Editing a nanobody against an SH3b domain

A phenylalanine, grouped with an isoleucine and a valine on the target's strands, marks this binding site, and loops rich in acidic residues lie around it. The target is an SH3b domain-containing protein from Rhodobacterales, possibly just one domain of it.

Target sequence: MLRHFLLASALAGVATLAGANDLDVPITENPYRDCEAAWYSIGQVQGLNPDGDGFLSVRSGPGSHFRKLDEVYNGDRLTIYEARGDWFGVVYRDDGSDFGCSTTPRPLPYRFKGWVHRNWVRVLDIG

Starting nanobody: QVQLQESGGGLVQAGGSLRLSCAASGNTFTPLIVGWYRQAPGKEREFVAAISLNGRTKYADSVKGRFTISRDNAKNTVYLQMNSLKPEDTAVYYCASLIEGYWGQGTQVTVSS

Structure prediction before any mutation:
């Protein structure tokens, strides 16, 4: 007599990535330029305590009181489009989209965008 | 808030030189990318040169070999050394902190033939 009993394990649900197109404070792509100059800078997340929470919050606006959208970790690369005080407006994940450069001011069109505190970001180079 | 102030503009004969300065004040952060732009009467503003925090540079083709952008991060100041000036370089020159979104008021450069 066969003793094969196959139980299909329920797979964990789809990981929800909170990519925020709906920012409380939009990130404006360089509002005053043609496309010959670099329009962004490159940063890398660093200095997070591995014994602590180990992440940097991505927020809907440039302040700790804005809602948290997502997390980034030491070593993650960020594209920096704007700075407001202690906060960088960034794209923090590449989804393969390329909207090019606008010759007029616009809200950043990328899906994975938000605000991060600049103390945890080392500025590397221009794009 | 960051304020940008241009200086060093003026009247110069063709073939001469000027050095423009762009001083940032009003906070402790060093601008990540500083650009120089210029606008002649009746023309659109055009890119001249840019420098990153780490010293990488870009130049418009019309100024390559004649203009040099540099920065002194300790002074929060960016310079545009303009050599071999031509009448076509006559314009108001603006500096801008591209990531922070600030612009200076401009400084006039006039190159007489």
């Amino acid at each position: 007599m066969l003793r094969h009993f196959l139980l299909a394990s329920a797979l964990a649900g789809v990981a929800t990535l909170a990519g925020a197109n709906d920012l409380d404070v939009p990130i404006t792509e360089n509002p005053y330029r043609d496309c010959e100059a670099a329009w962004y800078s490159i940063g890398q997340v660093q200095g997070l305590n591995p014994d602590g929470d180990g992440f940097l919050s991505v927020r809907s606006g440039p302040g700790s009181h804005f809602r948290k959208l997502d997390e980034v970790y030491n070593g993650d690369r960020l594209t920096i489009y704007e700075a407001r005080g202690d906060w960088f407006g960034v794209v923090y994940r590449d989804d393969g989209s390329d909207f090019g450069c606008s010759t007029t001011p616009r809200p950043l069109p990328y899906r994975f965008k938000g605000w991060v505190h600049r103390n945890w970001v080392r500025v590397l180079d221009i794009g | 808030q960051v304020q940008l102030q241009e200086s060093g503009g003026g009247l110069v004969q063709a073939g001469g030189s000027l050095r423009l300065s762009c001083a940032a004040s009003g906070n402790t952060f060093t601008p990540l990318i500083v650009g120089w732009y210029r606008q002649a009467p009746g023309k659109e503003r055009e890119f001249v040169a840019a420098i990153s925090l780490n010293g990488r540079t870009k130049y418009a083709d019309s100024v390559k070999g004649r203009f040099t952008i540099s920065r002194d991060n300790a002074k929060n100041t960016v310079y545009l050394q303009m050599n071999s000036l031509k009448p076509e370089d006559t314009a108001v020159y603006y500096c801008a902190s591209l990531i922070e979104g600030y612009w200076g008021q401009g400084t006039q450069v006039t190159v007489s033939s």

All structures and binding effects here come from computation, not measurement. Residues are numbered sequentially along each chain, not by an antibody scheme.

Initially, the binder's Leu32 rests on that group, the target's Phe88, Ile80 and Val123, while the binder's Ile99 lies along the target strand from Ile80 to Ala83. Every edit is in the binder, and each mutant is compared with the parent sequence, the best design up to that point.

1. Q: What does S52K/A96Q/E100I, in CDR2 and CDR3, do? A: Predicted binding is much weaker, and the complex cannot be modelled reliably. The binder's Ser52 and Ala96 had no lasting contact with the target, and its Glu100 only grazed the target's Ala83. Larger side chains or the changed charge may be responsible, but the old contacts single out no edit.

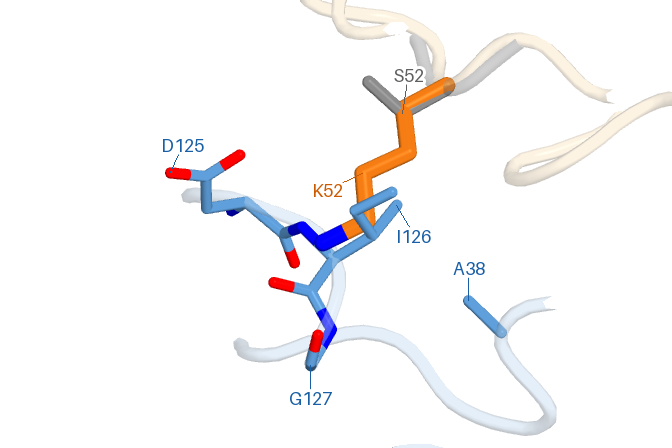
S52K laid onto the parent's pose near the target's Ala38 and Asp125, with the old side chain gray, the new one orange and target residues blue. These views use one predicted model apiece and draw its polar contacts as dashes; the description keeps to bonds found in a majority of the models.

2. Q: How does L32A/I33T/G101N, in CDR1 and CDR3, fare? A: This mutant is expected to be a much weaker binder, and its placement is uncertain. The binder's Leu32 covered the target's Ile80, Phe88 and Val123, its Ile33 met Ala38 and Tyr40, and its Gly101 had no steady partner. Shrinking adjacent hydrophobic side chains plausibly removes needed packing, though no edit is isolated.

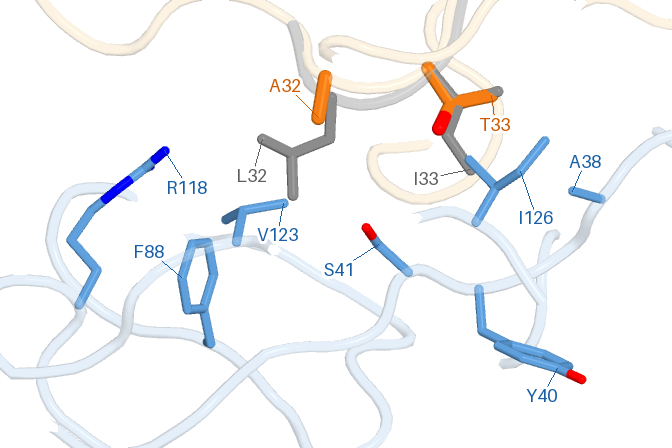
L32A/I33T laid onto the parent's pose near the target's Tyr40, Phe88 and Val123.

3. Q: What about E100M alone, in CDR3? A: Predicted binding is much weaker, with no dependable binding mode. The binder's Glu100 merely brushed the target's Ala83, so its contacts do not explain this. Its negative charge may matter near the target's Arg118, or it may help shape the loop.

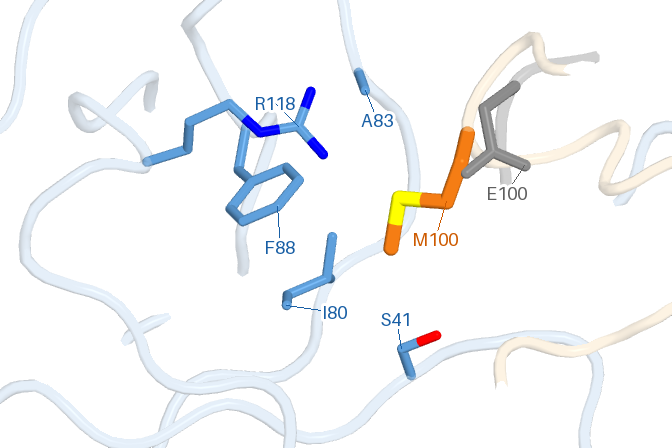
E100M with the target's Ala83, Phe88 and Arg118.

4. Q: What follows from F29Y, in CDR1? A: The mutant is expected to be a stronger binder and becomes the parent sequence. The binder's Phe29 lay against the target's Asp86 and Arg118. Tyrosine keeps that packing and adds a hydrogen bond to Asp86, so its hydroxyl probably accounts for the gain.

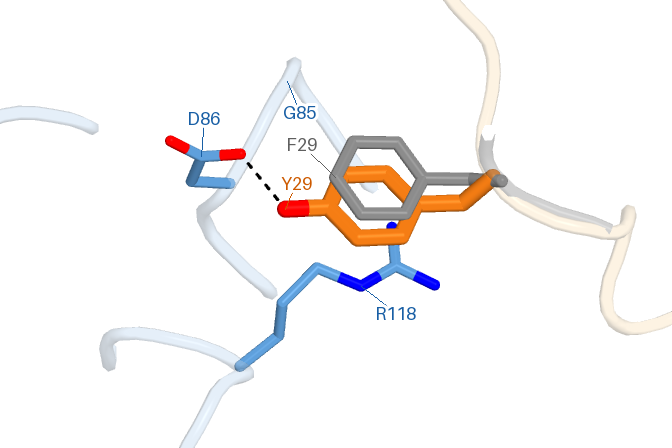
F29Y with the target's Gly85, Asp86 and Arg118.

5. Q: How does the CDR3 mutant S97D/I99L/Y102I compare? A: Predicted binding is much weaker. The binder's Leu99 keeps the backbone hydrogen bond to the target's Ala83 and the packing on Ile80 and Tyr81, but loses the packing on Tyr40, Glu82 and Ala83. Positions 97 and 102 have no steady contact before or after. The binder's Glu100 gains a salt bridge to the target's Arg118, while its Tyr29 loses both that arginine and the bond to Asp86, suggesting a wider rearrangement.

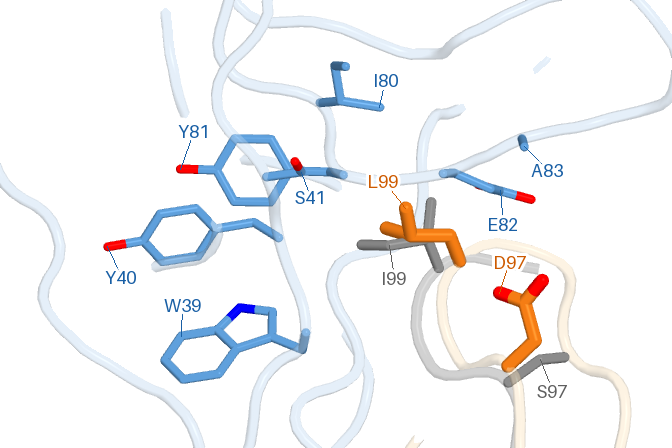
I99L and S97D with the target's Tyr40, Ile80, Tyr81 and Ala83.

6. Q: What happens with Y29G/L53W/L98M, one edit in each CDR? A: A much weaker binder is expected, and no trustworthy complex emerges. The binder's Tyr29 engaged the target's Asp86 and Arg118, its Leu53 met Val123, and its Leu98 lay on Tyr32 and Trp39. Glycine removes a side chain and tryptophan may crowd the interface, but the effects cannot be separated.

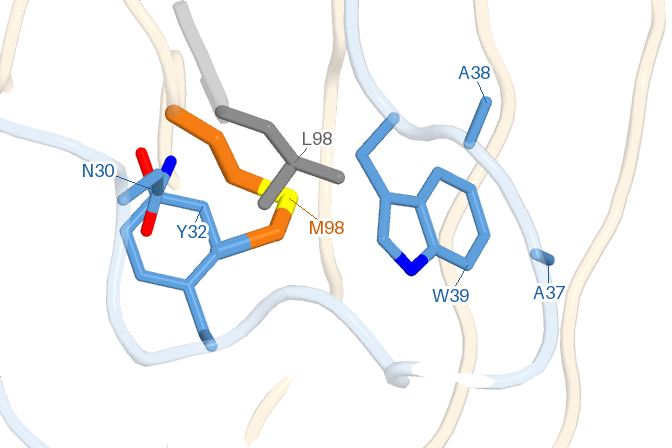
L98M with the target's Tyr32, Ala38 and Trp39.

7. Q: Where does Y29G/T30I/N54Y, in CDR1 and CDR2, lead? A: Predicted binding is weaker. The binder's Gly29 loses the target's Asp86 and Arg118, and position 30 still has no steady contact. Its Tyr54 stays against the target's Asp125 but lacks the asparagine's hydrogen bond to the Leu124 backbone. The binder's Ser52 gains a hydrogen bond to Asp125. Losing the ring at 29 is a plausible, unproven cause.

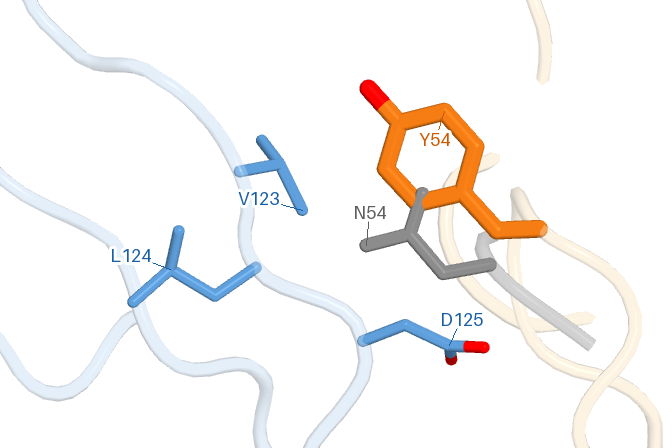
N54Y with the target's Val123, Leu124 and Asp125.

8. Q: What is the effect of I33F, in CDR1? A: The mutant is expected to be a much weaker binder. The binder's Ile33 touched the target's Tyr40, whereas phenylalanine meets Ala38, Trp39 and Ile126. The binder's Leu53 also comes away from the target's Val123, so the ring may make room for itself by disturbing neighbouring packing.

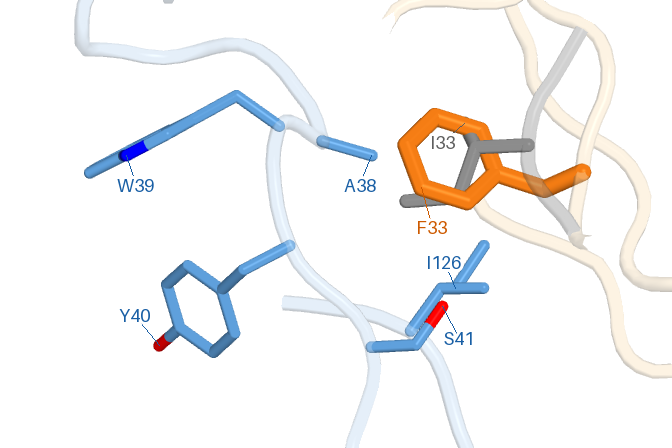
I33F with the target's Ala38, Trp39, Tyr40 and Ile126.

9. Q: And Y29Q, also in CDR1? A: Predicted binding is weaker. Glutamine lies against the target's Arg118 and hydrogen-bonds to it, but gives up Asp86, and the binder's Ile33 leaves the target's Tyr40. A flexible amide seems a poor substitute for a ring that spans both charged residues.

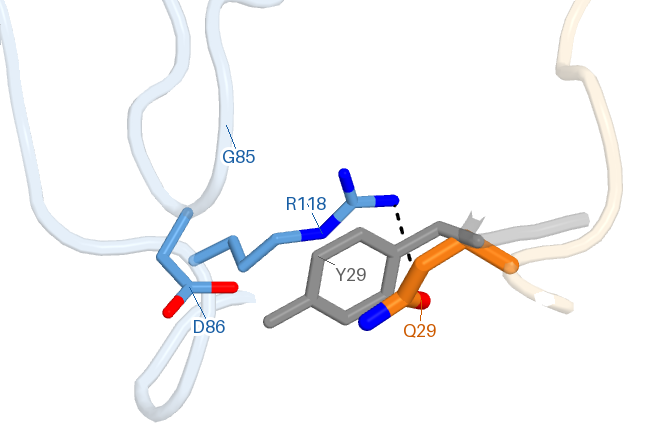
Y29Q with the target's Gly85, Asp86 and Arg118.

10. Q: What does S97L/L98N/G101A do in CDR3? A: This mutant is expected to be a weaker binder. At binder position 98, leucine's packing on the target's Tyr32 and Trp39 gives way to a backbone hydrogen bond with the target's Asn30. The binder's Ala101 just brushes Asn30, and its Leu97 finds no steady partner. Lost hydrophobic contact with the aromatic rings is a likely contributor.

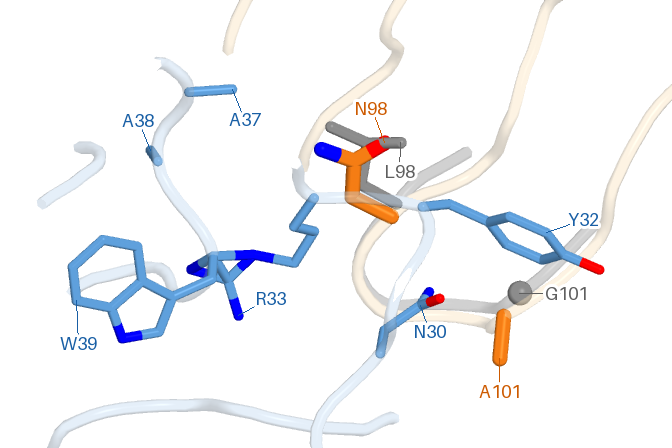
L98N and G101A with the target's Asn30, Tyr32 and Trp39.

11. Q: How does L32F, in CDR1, fare? A: Predicted binding is much weaker, and the nanobody cannot be placed with any certainty. The binder's Leu32 fitted against the target's Ile80, Phe88 and Val123. Phenylalanine is also hydrophobic, so its greater size and flat shape are the probable trouble.

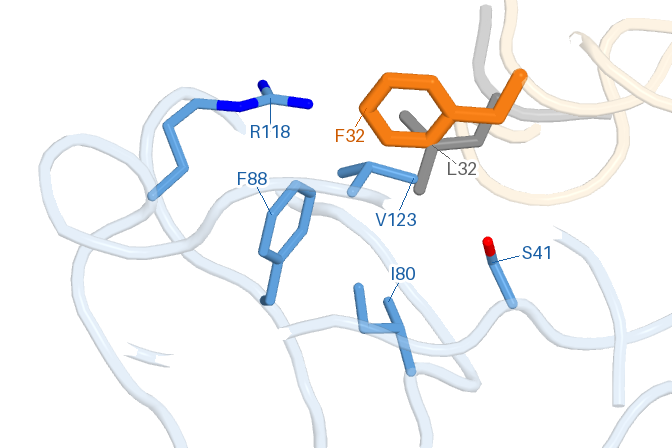
L32F with the target's Ile80, Phe88 and Val123.

12. Q: What comes of T30N/L32F/R56G, in CDR1 and CDR2? A: A much weaker binder is expected. The binder's Phe32 retains only the target's Val123. Its Asn30 grazes the target's Arg118, and Gly56, like the arginine it replaces, only skims the tail around Asp125. The binder's Leu53 loses Val123 and its Ile99 loses the backbone bond to the target's Ala83. L32F, costly alone, could explain the result.

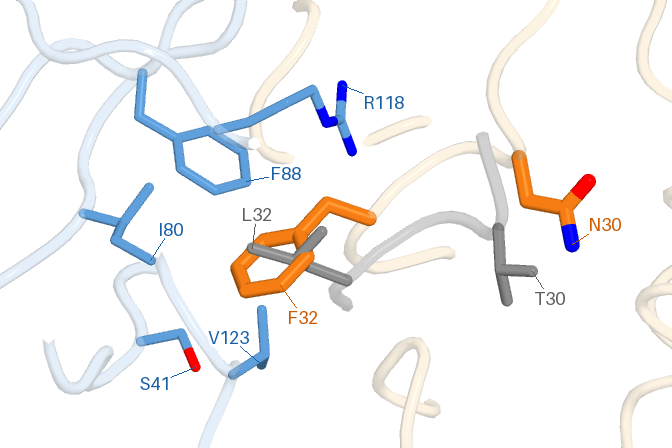
L32F and T30N with the target's Phe88, Arg118 and Val123.

13. Q: What does I99L do on its own in CDR3? A: Predicted binding is about the same, and the parent sequence is kept. Leucine preserves the backbone bond to the target's Ala83 and the packing on Tyr40, Ile80, Tyr81 and Glu82. It adds Trp39, while the binder's Glu100 takes over packing on Ala83. The loss in mutant 5 therefore probably involves S97D or Y102I, separately or in combination with other edits.

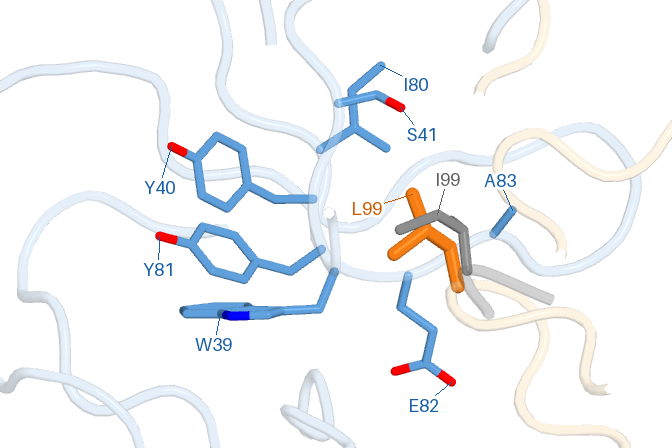
I99L with the target's Trp39, Tyr40, Ile80 and Ala83.

14. Q: How does L32E/N54Y/S97H, spread across the CDRs, compare? A: It is expected to be a much weaker binder, with no credible docked arrangement. The binder's Asn54 had engaged the target's Leu124 and Asp125, and its Ser97 had no steady contact. Glutamate at 32 would put a charge against the target's hydrophobic Ile80, Phe88 and Val123, making it the leading suspect.

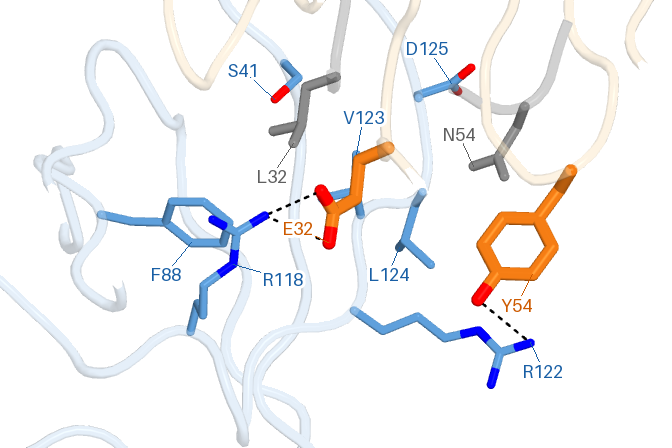
L32E and N54Y with the target's Phe88, Val123 and Asp125.

15. Q: What follows from N54Y/R56S/K58Y, all in CDR2? A: Predicted binding is stronger, and this mutant becomes the parent sequence. The binder's Tyr54 hydrogen-bonds to the backbone of the target's Val123 instead of Leu124, and lies over Leu124 and Asp125. Its Ser56 bonds to Asp125, which the arginine only skimmed in the previous parent, and its Ser52 does likewise. Its Tyr58 trades lysine's bond to the target's Glu36 backbone for packing on Ala37 and Ala38. Short hydroxyl side chains seem to suit the aspartate, but the gain belongs to the edits as a set.

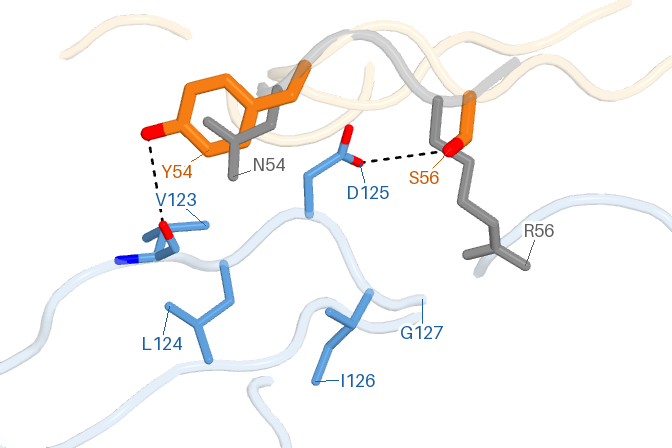
N54Y and R56S with the target's Val123, Leu124 and Asp125.

16. Q: What happens with Y29Q/I33T/Y59N, in CDR1 and CDR2? A: The mutant is expected to be a much weaker binder. The binder's Gln29 hydrogen-bonds to the target's Asp86 and Arg118, but its Thr33 only brushes Ala38, where isoleucine packed, and its Asn59 loses a faint touch on Glu36. Polar bonds apparently cannot offset the lost hydrophobic surface, though the blame is not divisible.

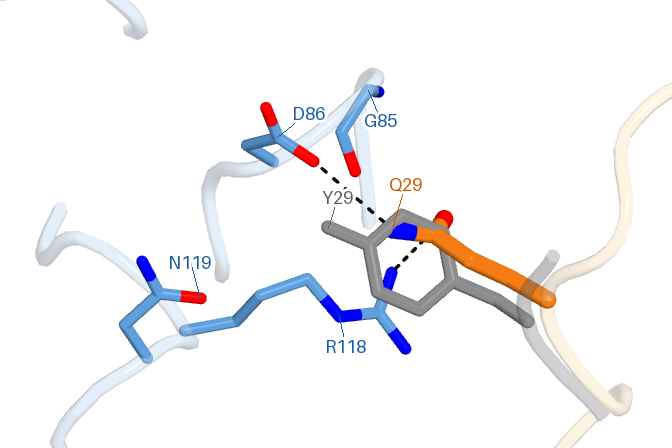
Y29Q with the target's Asp86, Arg118 and Asn119.

17. Q: What does Y54I/S56A/Y58R do in CDR2? A: Predicted binding is weaker. The binder's Ile54 keeps only the packing on the target's Asp125, and its Ala56 cannot hydrogen-bond to that residue. Its Arg58 and Ile33 both lie against the target's Trp39, leaving their former contacts with the alanines. The lost hydrogen bonds and shifted packing may both contribute.

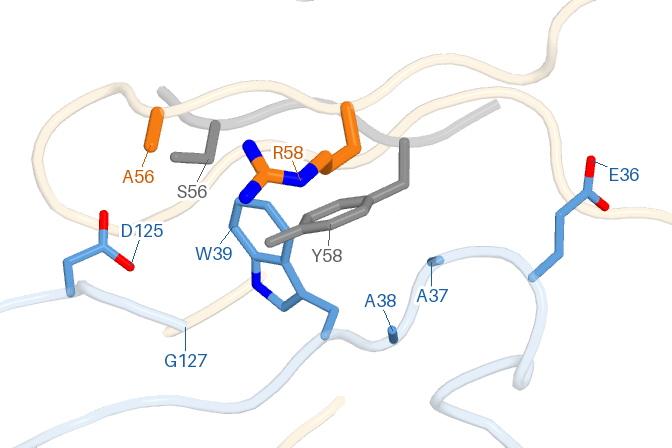
Y58R and S56A with the target's Ala37, Ala38, Trp39 and Asp125.

The best design overall is mutant 15, carrying F29Y/N54Y/R56S/K58Y. Its predicted binding is much stronger than the starting nanobody's, and its interface is modelled with confidence.

Final nanobody: QVQLQESGGGLVQAGGSLRLSCAASGNTYTPLIVGWYRQAPGKEREFVAAISLYGSTYYADSVKGRFTISRDNAKNTVYLQMNSLKPEDTAVYYCASLIEGYWGQGTQVTVSS

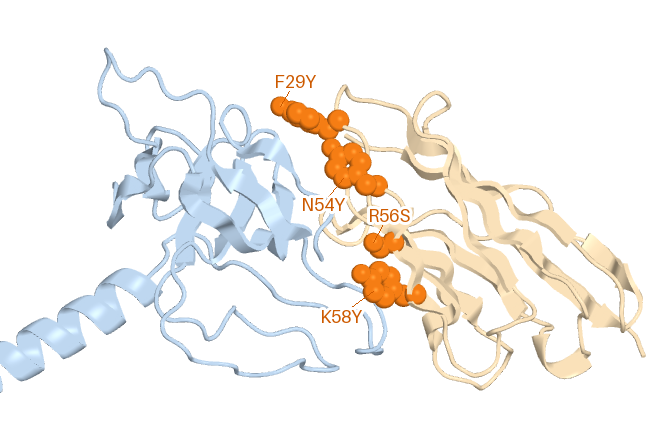
The final complex, with the target pale blue, the binder pale orange and side chains that differ from the start as orange spheres.

For this target, the predictions favor a core of medium-sized aliphatic side chains: binder Leu32 on the target's Ile80, Phe88 and Val123, Ile33 by Ala38, Leu53 on Val123, and isoleucine or leucine at 99, with its backbone bonded to Ala83. Around that core they favor binder Tyr29 at the target's Asp86 and Arg118. They also favor, as a group, binder Tyr54 along Val123 to Asp125, serines at 52 and 56 bonding to Asp125, and Tyr58 over Ala37 and Ala38. Framework residues complete the modelled interface, with the binder's Tyr37 and Trp103 on the target's Tyr32, Phe47 on Asp34 and Ala37, and Glu44 paired with Arg33.

The predictions argue against phenylalanine at binder positions 32 or 33, glutamine at 29, and replacing Glu100 with methionine, however slight the glutamate's contacts look. On evidence from combined edits only, they also discourage small or polar side chains at 32 and 33, glycine at 29 and asparagine at 98.